# Shaping a minibinder against a Chromobacterium helix-turn-helix protein

The target is an HTH cro/C1-type domain-containing protein from Chromobacterium, or a part of it: MLSMSTYGERVRDRRIELGMSQGELAKLIGAKNQSTVGNIETRNGSSRYTLQLSKALRVNYTWLETGEGEKEAPLQLDSTMGEGSVIVARDLEELAEMIGDLETERLHALIAKALDRHAKKKAP

The starting design is a 64-residue minibinder: MSKEFARELIAGVDDLLYKKQKAIERVRKSDASEEAKERAIKRLQGLMRMLMNDKAQLQEVLAE

Predicted structure:
Amino acid sequence: MLSMSTYGERVRDRRIELGMSQGELAKLIGAKNQSTVGNIETRNGSSRYTLQLSKALRVNYTWLETGEGEKEAPLQLDSTMGEGSVIVARDLEELAEMIGDLETERLHALIAKALDRHAKKKAP
Amino acid sequence: MSKEFARELIAGVDDLLYKKQKAIERVRKSDASEEAKERAIKRLQGLMRMLMNDKAQLQEVLAE
């Protein structure tokens, strides 16, 4: 039983599975606007964005291109934790956590600078 | 850095630590897969460790 899905259907179905809008996906792959993703999703053929799409959608490049082989990109989910990972918010709560992560990194950077300057003033 | 400024930074760190603990609780209660939960919790815990180290260094400033 051969796969009946098209390239565009695989992109759309995975995007929806991950809870992304077309605009969000367009932003992740470096496209100028949402209509680029919309056009891709209606086609039965690969796009110049296939590599970026495979990374953003967390799927195997070959599976995205052909519909065959392993769908999930298991090497991108390797136990090395975070190496090559793409963080995709699945709902509003995940998005809020990602924003909070940025806030935390900014405060840490401020503290690191303040501590460095403090140490320099103490030095003989 | 003044001790007053260090105390303000510590208060900010404490606030973020509390928010991160609450985020971990929300992740644990979510319908996400166990793999997704584990990855999210590990990231949050790493950020909390970074913040706790920052707080420890700021507390040394207060002890001067």

The binder's two helices lie against the target's C-terminal region. Binder leucines 9, 16 and 58 meet a hydrophobic strip formed by the target's L107, I111 and L115, while binder K20, D54 and E64 hydrogen-bond to the target's T104, H108 and H118, respectively.

Structures and outcomes alike are a model's predictions, not measurements. Each design is compared with its parent, the best design up to that point.

## The first helix and its surroundings

What happens when L9N and V13D enter the binder's first helix together?

Predicted binding is reduced, and the starting design remains the parent. There, L9 rests on the target's I111, and V13 grazes target L107 and I111. The variant cannot be placed reliably, so its contacts are unknown. An amide and an acid probably make poor partners for these hydrocarbon side chains, but the effects of the two replacements cannot be separated.

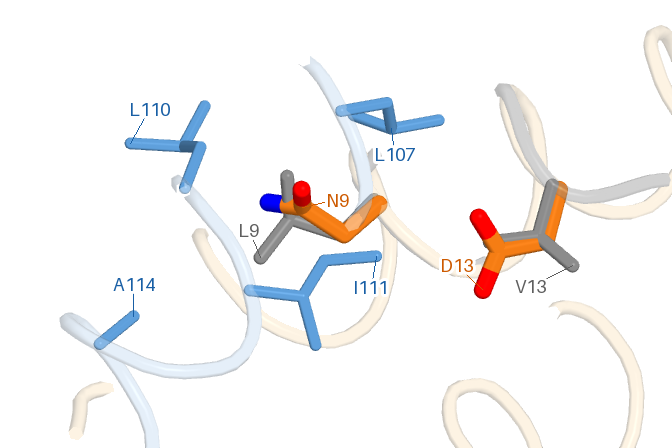
L9N and V13D are overlaid on the parent's pose near target L107, L110, I111 and A114, with old side chains gray, new ones orange and target residues blue. The close-ups each come from a single predicted structure, whose polar contacts are dashed; only those that persist from model to model count as bonds in the text.

How does L16M, farther along that helix, compare?

It is predicted to be neutral and is not kept. Leucine lies against the target's E103, T104 and L107. In a shifted pose, methionine retains E103 and T104 but loses L107. A flexible nonpolar chain of similar size appears to be an adequate substitute here.

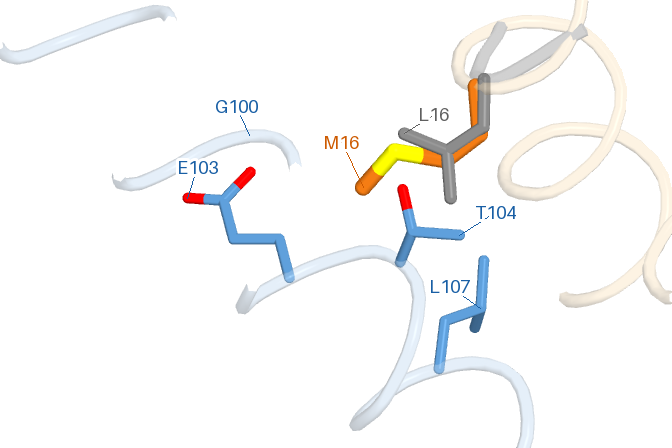
L16M is shown with target G100, E103, T104 and L107.

What does reversing a charge with R26E do, late in the first helix?

Predicted binding is unchanged, so arginine stays. Although the binder shifts, neither side chain makes a lasting contact with the target, which probably explains why the sign of the charge matters little in this parent.

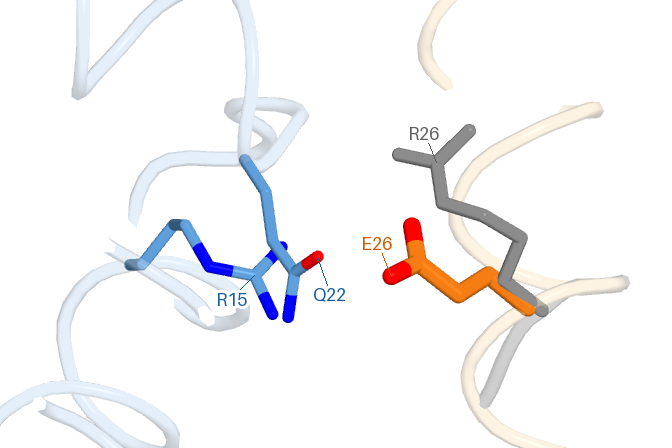
R26E is shown with target R15 and Q22.

And R43K, across on the second helix?

This replacement is predicted to be neutral and is left behind. Arginine only brushes the target's D101. With lysine the pose moves, its positive charge sits near the likewise positive target R14, and binder E64 stops packing against target H108. Both changes look unfavorable, so the contacts do not explain the even result.

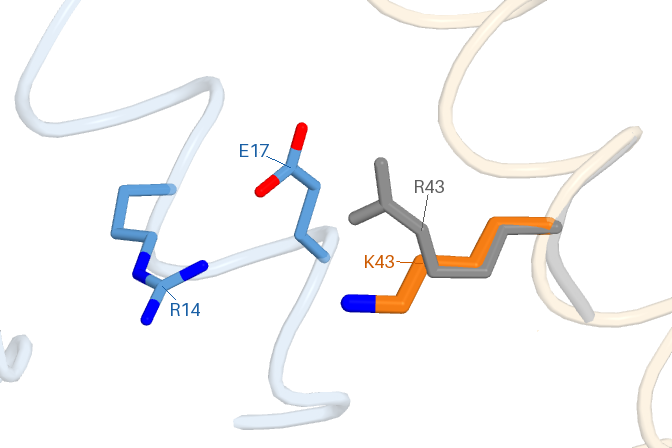
R43K is shown with target R14 and E17.

How does L9K fare on its own?

The design underperforms in silico, and leucine is retained. The parent's L9 nestles against target I111, whereas the lysine design has no dependable pose. A likely reason is that a charged amine is costly to take out of water and gains little beside an isoleucine.

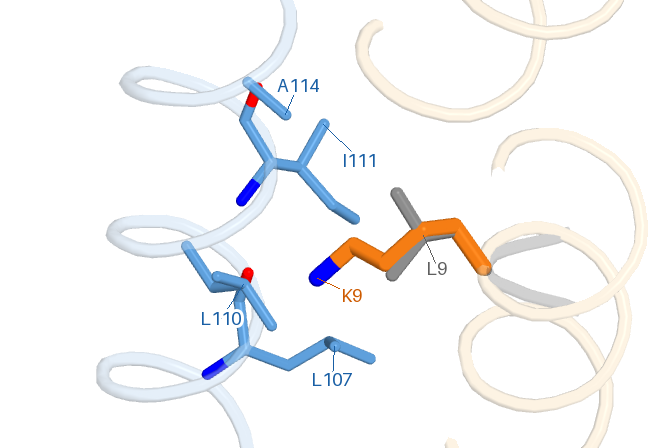
L9K is overlaid on the parent's pose near target L107, L110, I111 and A114.

Does K20H, in the first helix, alter the prediction?

Predicted binding is unchanged, and the parent stands. Lysine lies against target T104 and hydrogen-bonds both to it and to the backbone of target G100. After a shift in pose, histidine keeps only the hydrogen bond to T104. This suggests that lysine's long reach to G100 is dispensable.

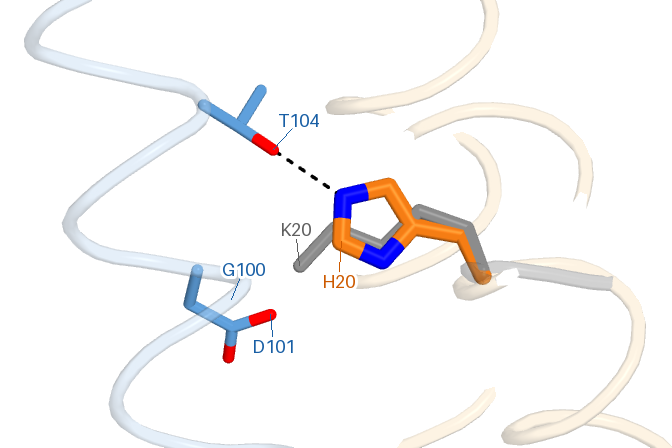
K20H is shown with target G100, D101 and T104.

What if position 16 turns polar, with L16N?

The replacement is predicted to be neutral, so the parent keeps its leucine. Asparagine gives up leucine's contact with target E103, still touches T104 and L107, and adds a hydrogen bond to T104. The binder also shifts, bringing its E8 against target L92. The gains may offset the lost packing, as befits a spot where polar and nonpolar surfaces meet.

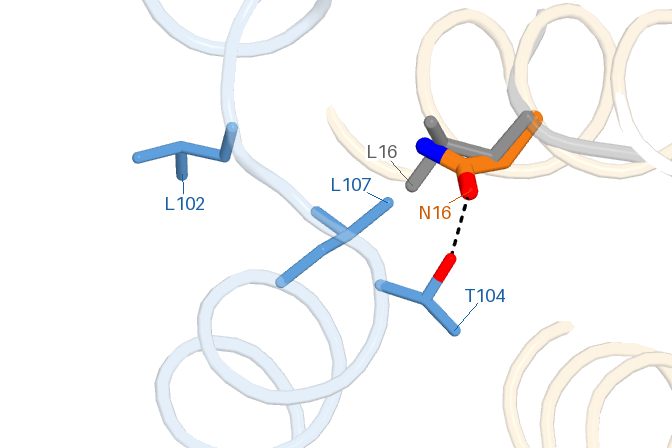
L16N is shown with target L102, T104 and L107.

What follows from placing proline in the first helix with K20P?

This design is predicted to bind more weakly and is dropped. No trustworthy pose emerges, but proline's side chain cannot donate the hydrogen bonds that lysine makes to target G100 and T104. Proline also lacks the backbone NH that holds a helix together. Since histidine is tolerated here, a distorted helix or the loss of the T104 bond is a likelier cause than the loss of charge.

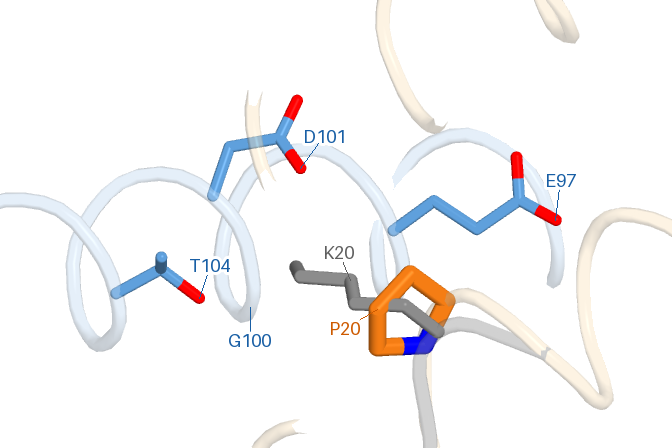
K20P is overlaid on the parent's pose near target E97, G100, D101 and T104.

## The surface around the target's H108 and I111

What does D54N, an exchange of acid for amide in the second helix, bring?

It is predicted to be deleterious and is not adopted. The parent's D54 hydrogen-bonds to target H108 and fits against both H108 and I111; the variant's placement is uncertain. Asparagine has nearly the same shape but no charge, which suggests that the carboxylate is the better partner for this histidine.

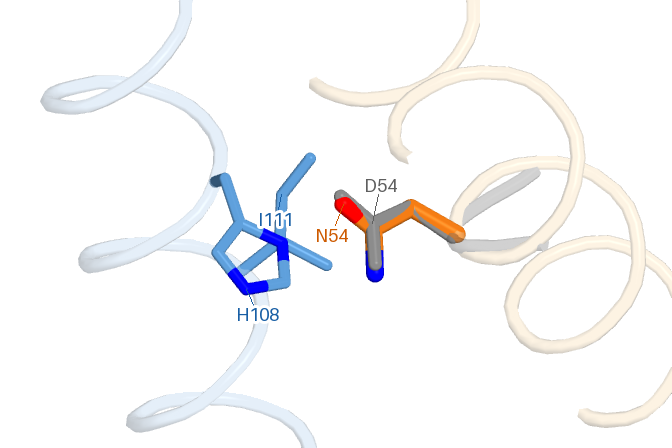
D54N is overlaid on the parent's pose near target H108 and I111.

How about a hydroxyl at the same position, with D54S?

The design is inferior by the score, and aspartate stays. Without a reliable pose, it is unclear whether any contact with target H108 or I111 survives. Serine is shorter than aspartate and, like asparagine, uncharged. Together, these results imply that the ability to hydrogen-bond is not enough here.

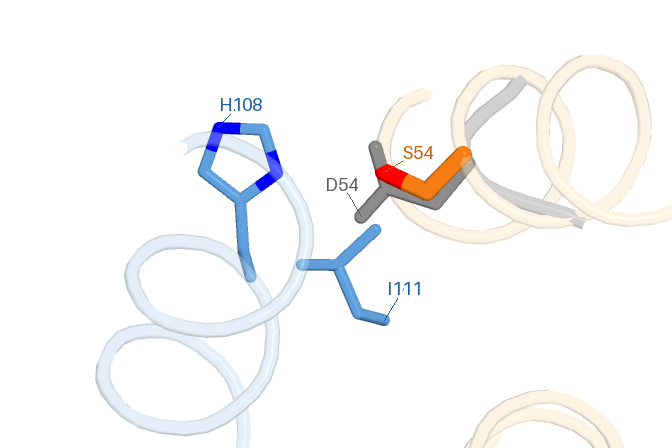
D54S is overlaid on the parent's pose near target H108 and I111.

What is the effect of pairing Q57M with L58Y, late in the second helix?

Predicted binding is reduced, and neither replacement is kept. In the parent, Q57 touches target L115, while L58 spans target I111 and L115. The variant yields no clear arrangement. Tyrosine's large ring may crowd a space that suits leucine, but the change from glutamine to methionine could also contribute.

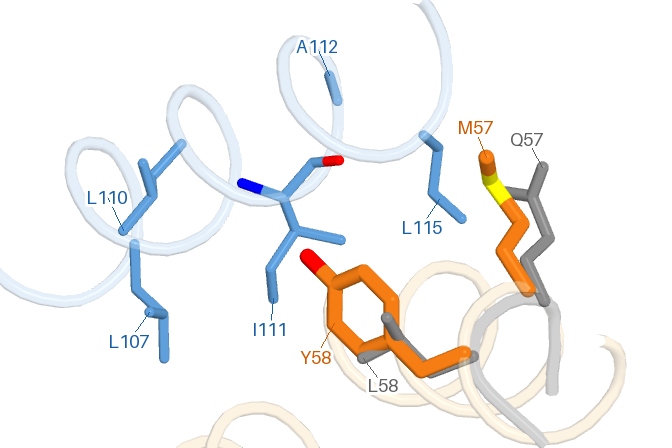
Q57M and L58Y are overlaid on the parent's pose near target L107, L110, I111, A112 and L115.

Back on the first helix, how does the aromatic replacement L9Y do?

It underperforms in silico, leaving the parent in place. Leucine's contact with target I111 has no known counterpart, because the tyrosine design is not docked with confidence. Lysine and tyrosine are both longer than leucine and end in polar groups, so this position seems to favor a compact, wholly nonpolar side chain.

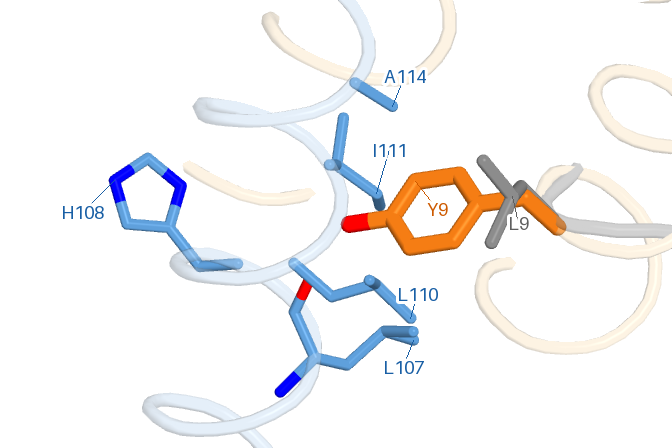
L9Y is overlaid on the parent's pose near target L107, H108, L110, I111 and A114.

What happens with L58D alone?

The design is predicted to bind more weakly, so L58 remains. Leucine covers target I111 and L115, and the aspartate design has no well-defined pose. A short, charged side chain would probably cover less of that surface and pay a penalty for leaving water. Aspartate thus appears to suit position 54, which faces a histidine, but not this position one helical turn away.

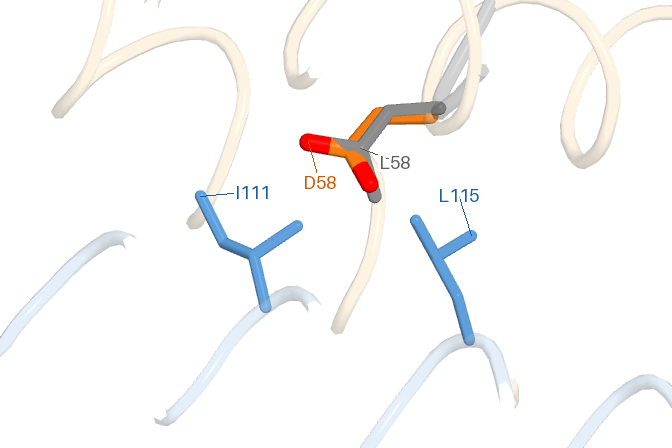
L58D is overlaid on the parent's pose near target I111 and L115.

## Around the connecting loop and along the first helix

What does A36L do, near the beginning of the second helix?

It is predicted to be beneficial, and this design becomes the parent. Alanine has no consistent contact with the target. In a shifted pose, leucine reaches D13, I16 and E17 on a helix near the target's N-terminus, where it can meet the isoleucine and the carbon stems of the acids. Binder A23 now touches target G19, while binder R26 hydrogen-bonds to the G19 backbone and leans on target S21. The larger side chain plausibly helps the binder settle onto this additional patch.

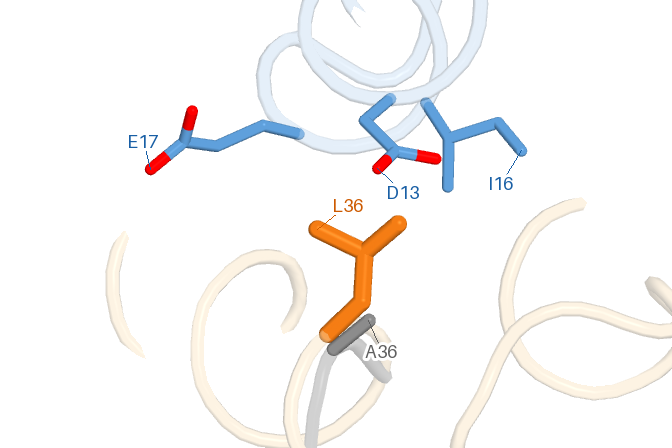
A36L is shown with target D13, I16 and E17.

How does E8M, early in the first helix, affect this parent?

Predicted binding is improved, and M8 is carried forward with L36. Glutamate packs only against target A96. Methionine keeps that contact and adds target L92, L95 and I99. Its flexible, uncharged chain probably molds to this hydrophobic cluster in a way that a carboxylate cannot.

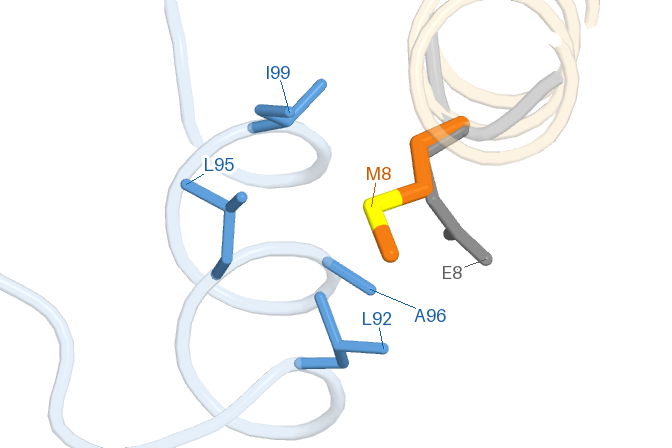
E8M is shown with target L92, L95, A96 and I99.

What comes of D15S, midway along the same helix?

The replacement is predicted to be neutral and is not retained. Aspartate and serine each just skim target G100. With so little contact, neither the size nor the charge of these small side chains seems to matter much.

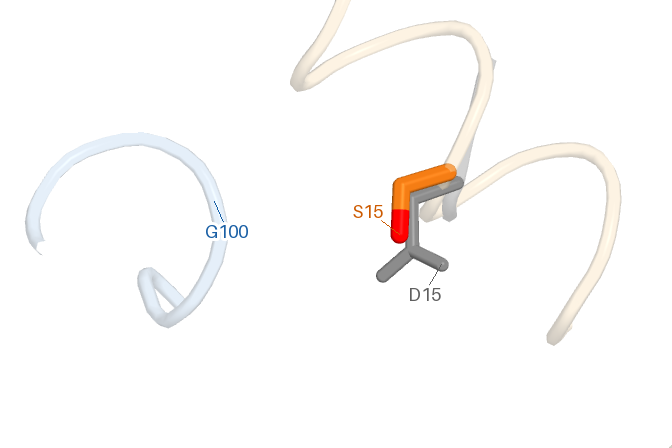
D15S is shown with target G100.

What if L16N is combined with S30E, in the loop between the helices?

The design outperforms its parent in silico, and both replacements are kept. Where L16 packs against target T104 and L107, N16 retains L107 and hydrogen-bonds to T104 and the backbone of target L102. Where S30 only grazes target I16, the longer E30 lies against it and forms a salt bridge with target R15.

Elsewhere, binder K19 gains a hydrogen bond to the backbone of target G100. Binder D31 trades its salt bridge with target R12 for a hydrogen bond through its own backbone, and binder F5 loses its packing against target L95 and I99. The new polar pairings may outweigh these losses. Although L16N alone is predicted to be neutral in the starting design, the parent here is different, so neither replacement can take sole credit.

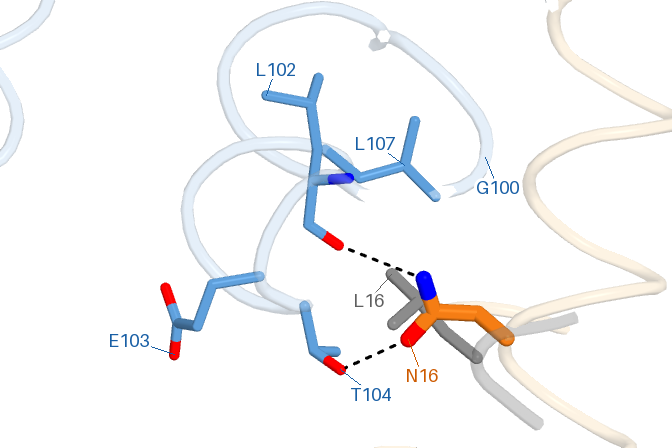
L16N is shown with target G100, L102, E103, T104 and L107.

## The whole interface

The best design carries E8M, L16N, S30E and A36L, and is far superior to the start by the score: MSKEFARMLIAGVDDNLYKKQKAIERVRKEDASEELKERAIKRLQGLMRMLMNDKAQLQEVLAE

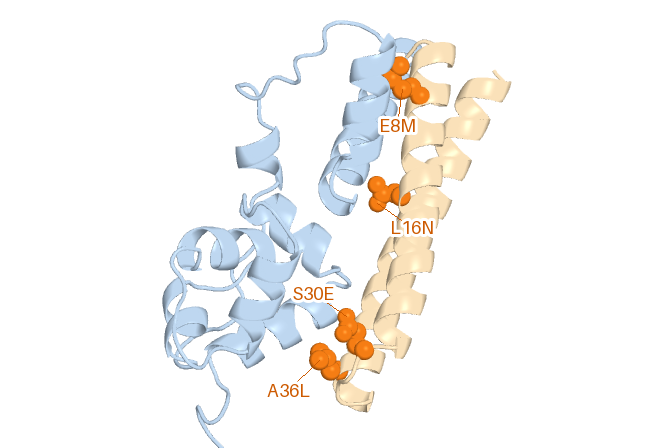
The final complex is shown with the target pale blue, the binder pale orange and the side chains that differ from the start as orange spheres.

What does this target want from a binder?

The predictions favor leucines at binder positions 9 and 58 against the hydrophobic surface around target I111, with aspartate at 54 beside target H108. They also favor extending nonpolar contact through methionine at 8, against target L92, L95, A96 and I99, and leucine at 36, against the helix bearing target I16.

At binder position 20, lysine or histidine can supply a hydrogen bond to target T104. Position 16 accepts leucine, methionine or asparagine, and asparagine there is favored in combination with glutamate at 30, which pairs with target R15. The replacements tried at binder positions 15, 26 and 43 make little predicted difference. However, R26 and R43 form salt bridges with target E24 and E105, respectively, in the final model, so their earlier tolerance may not carry over.

The predictions argue against lysine or tyrosine at binder position 9, aspartate at 58, asparagine or serine at 54, proline at 20, and the pairs L9N with V13D and Q57M with L58Y. Overall, they favor preserving the central contacts while giving lightly engaged positions side chains that match the neighboring target surface.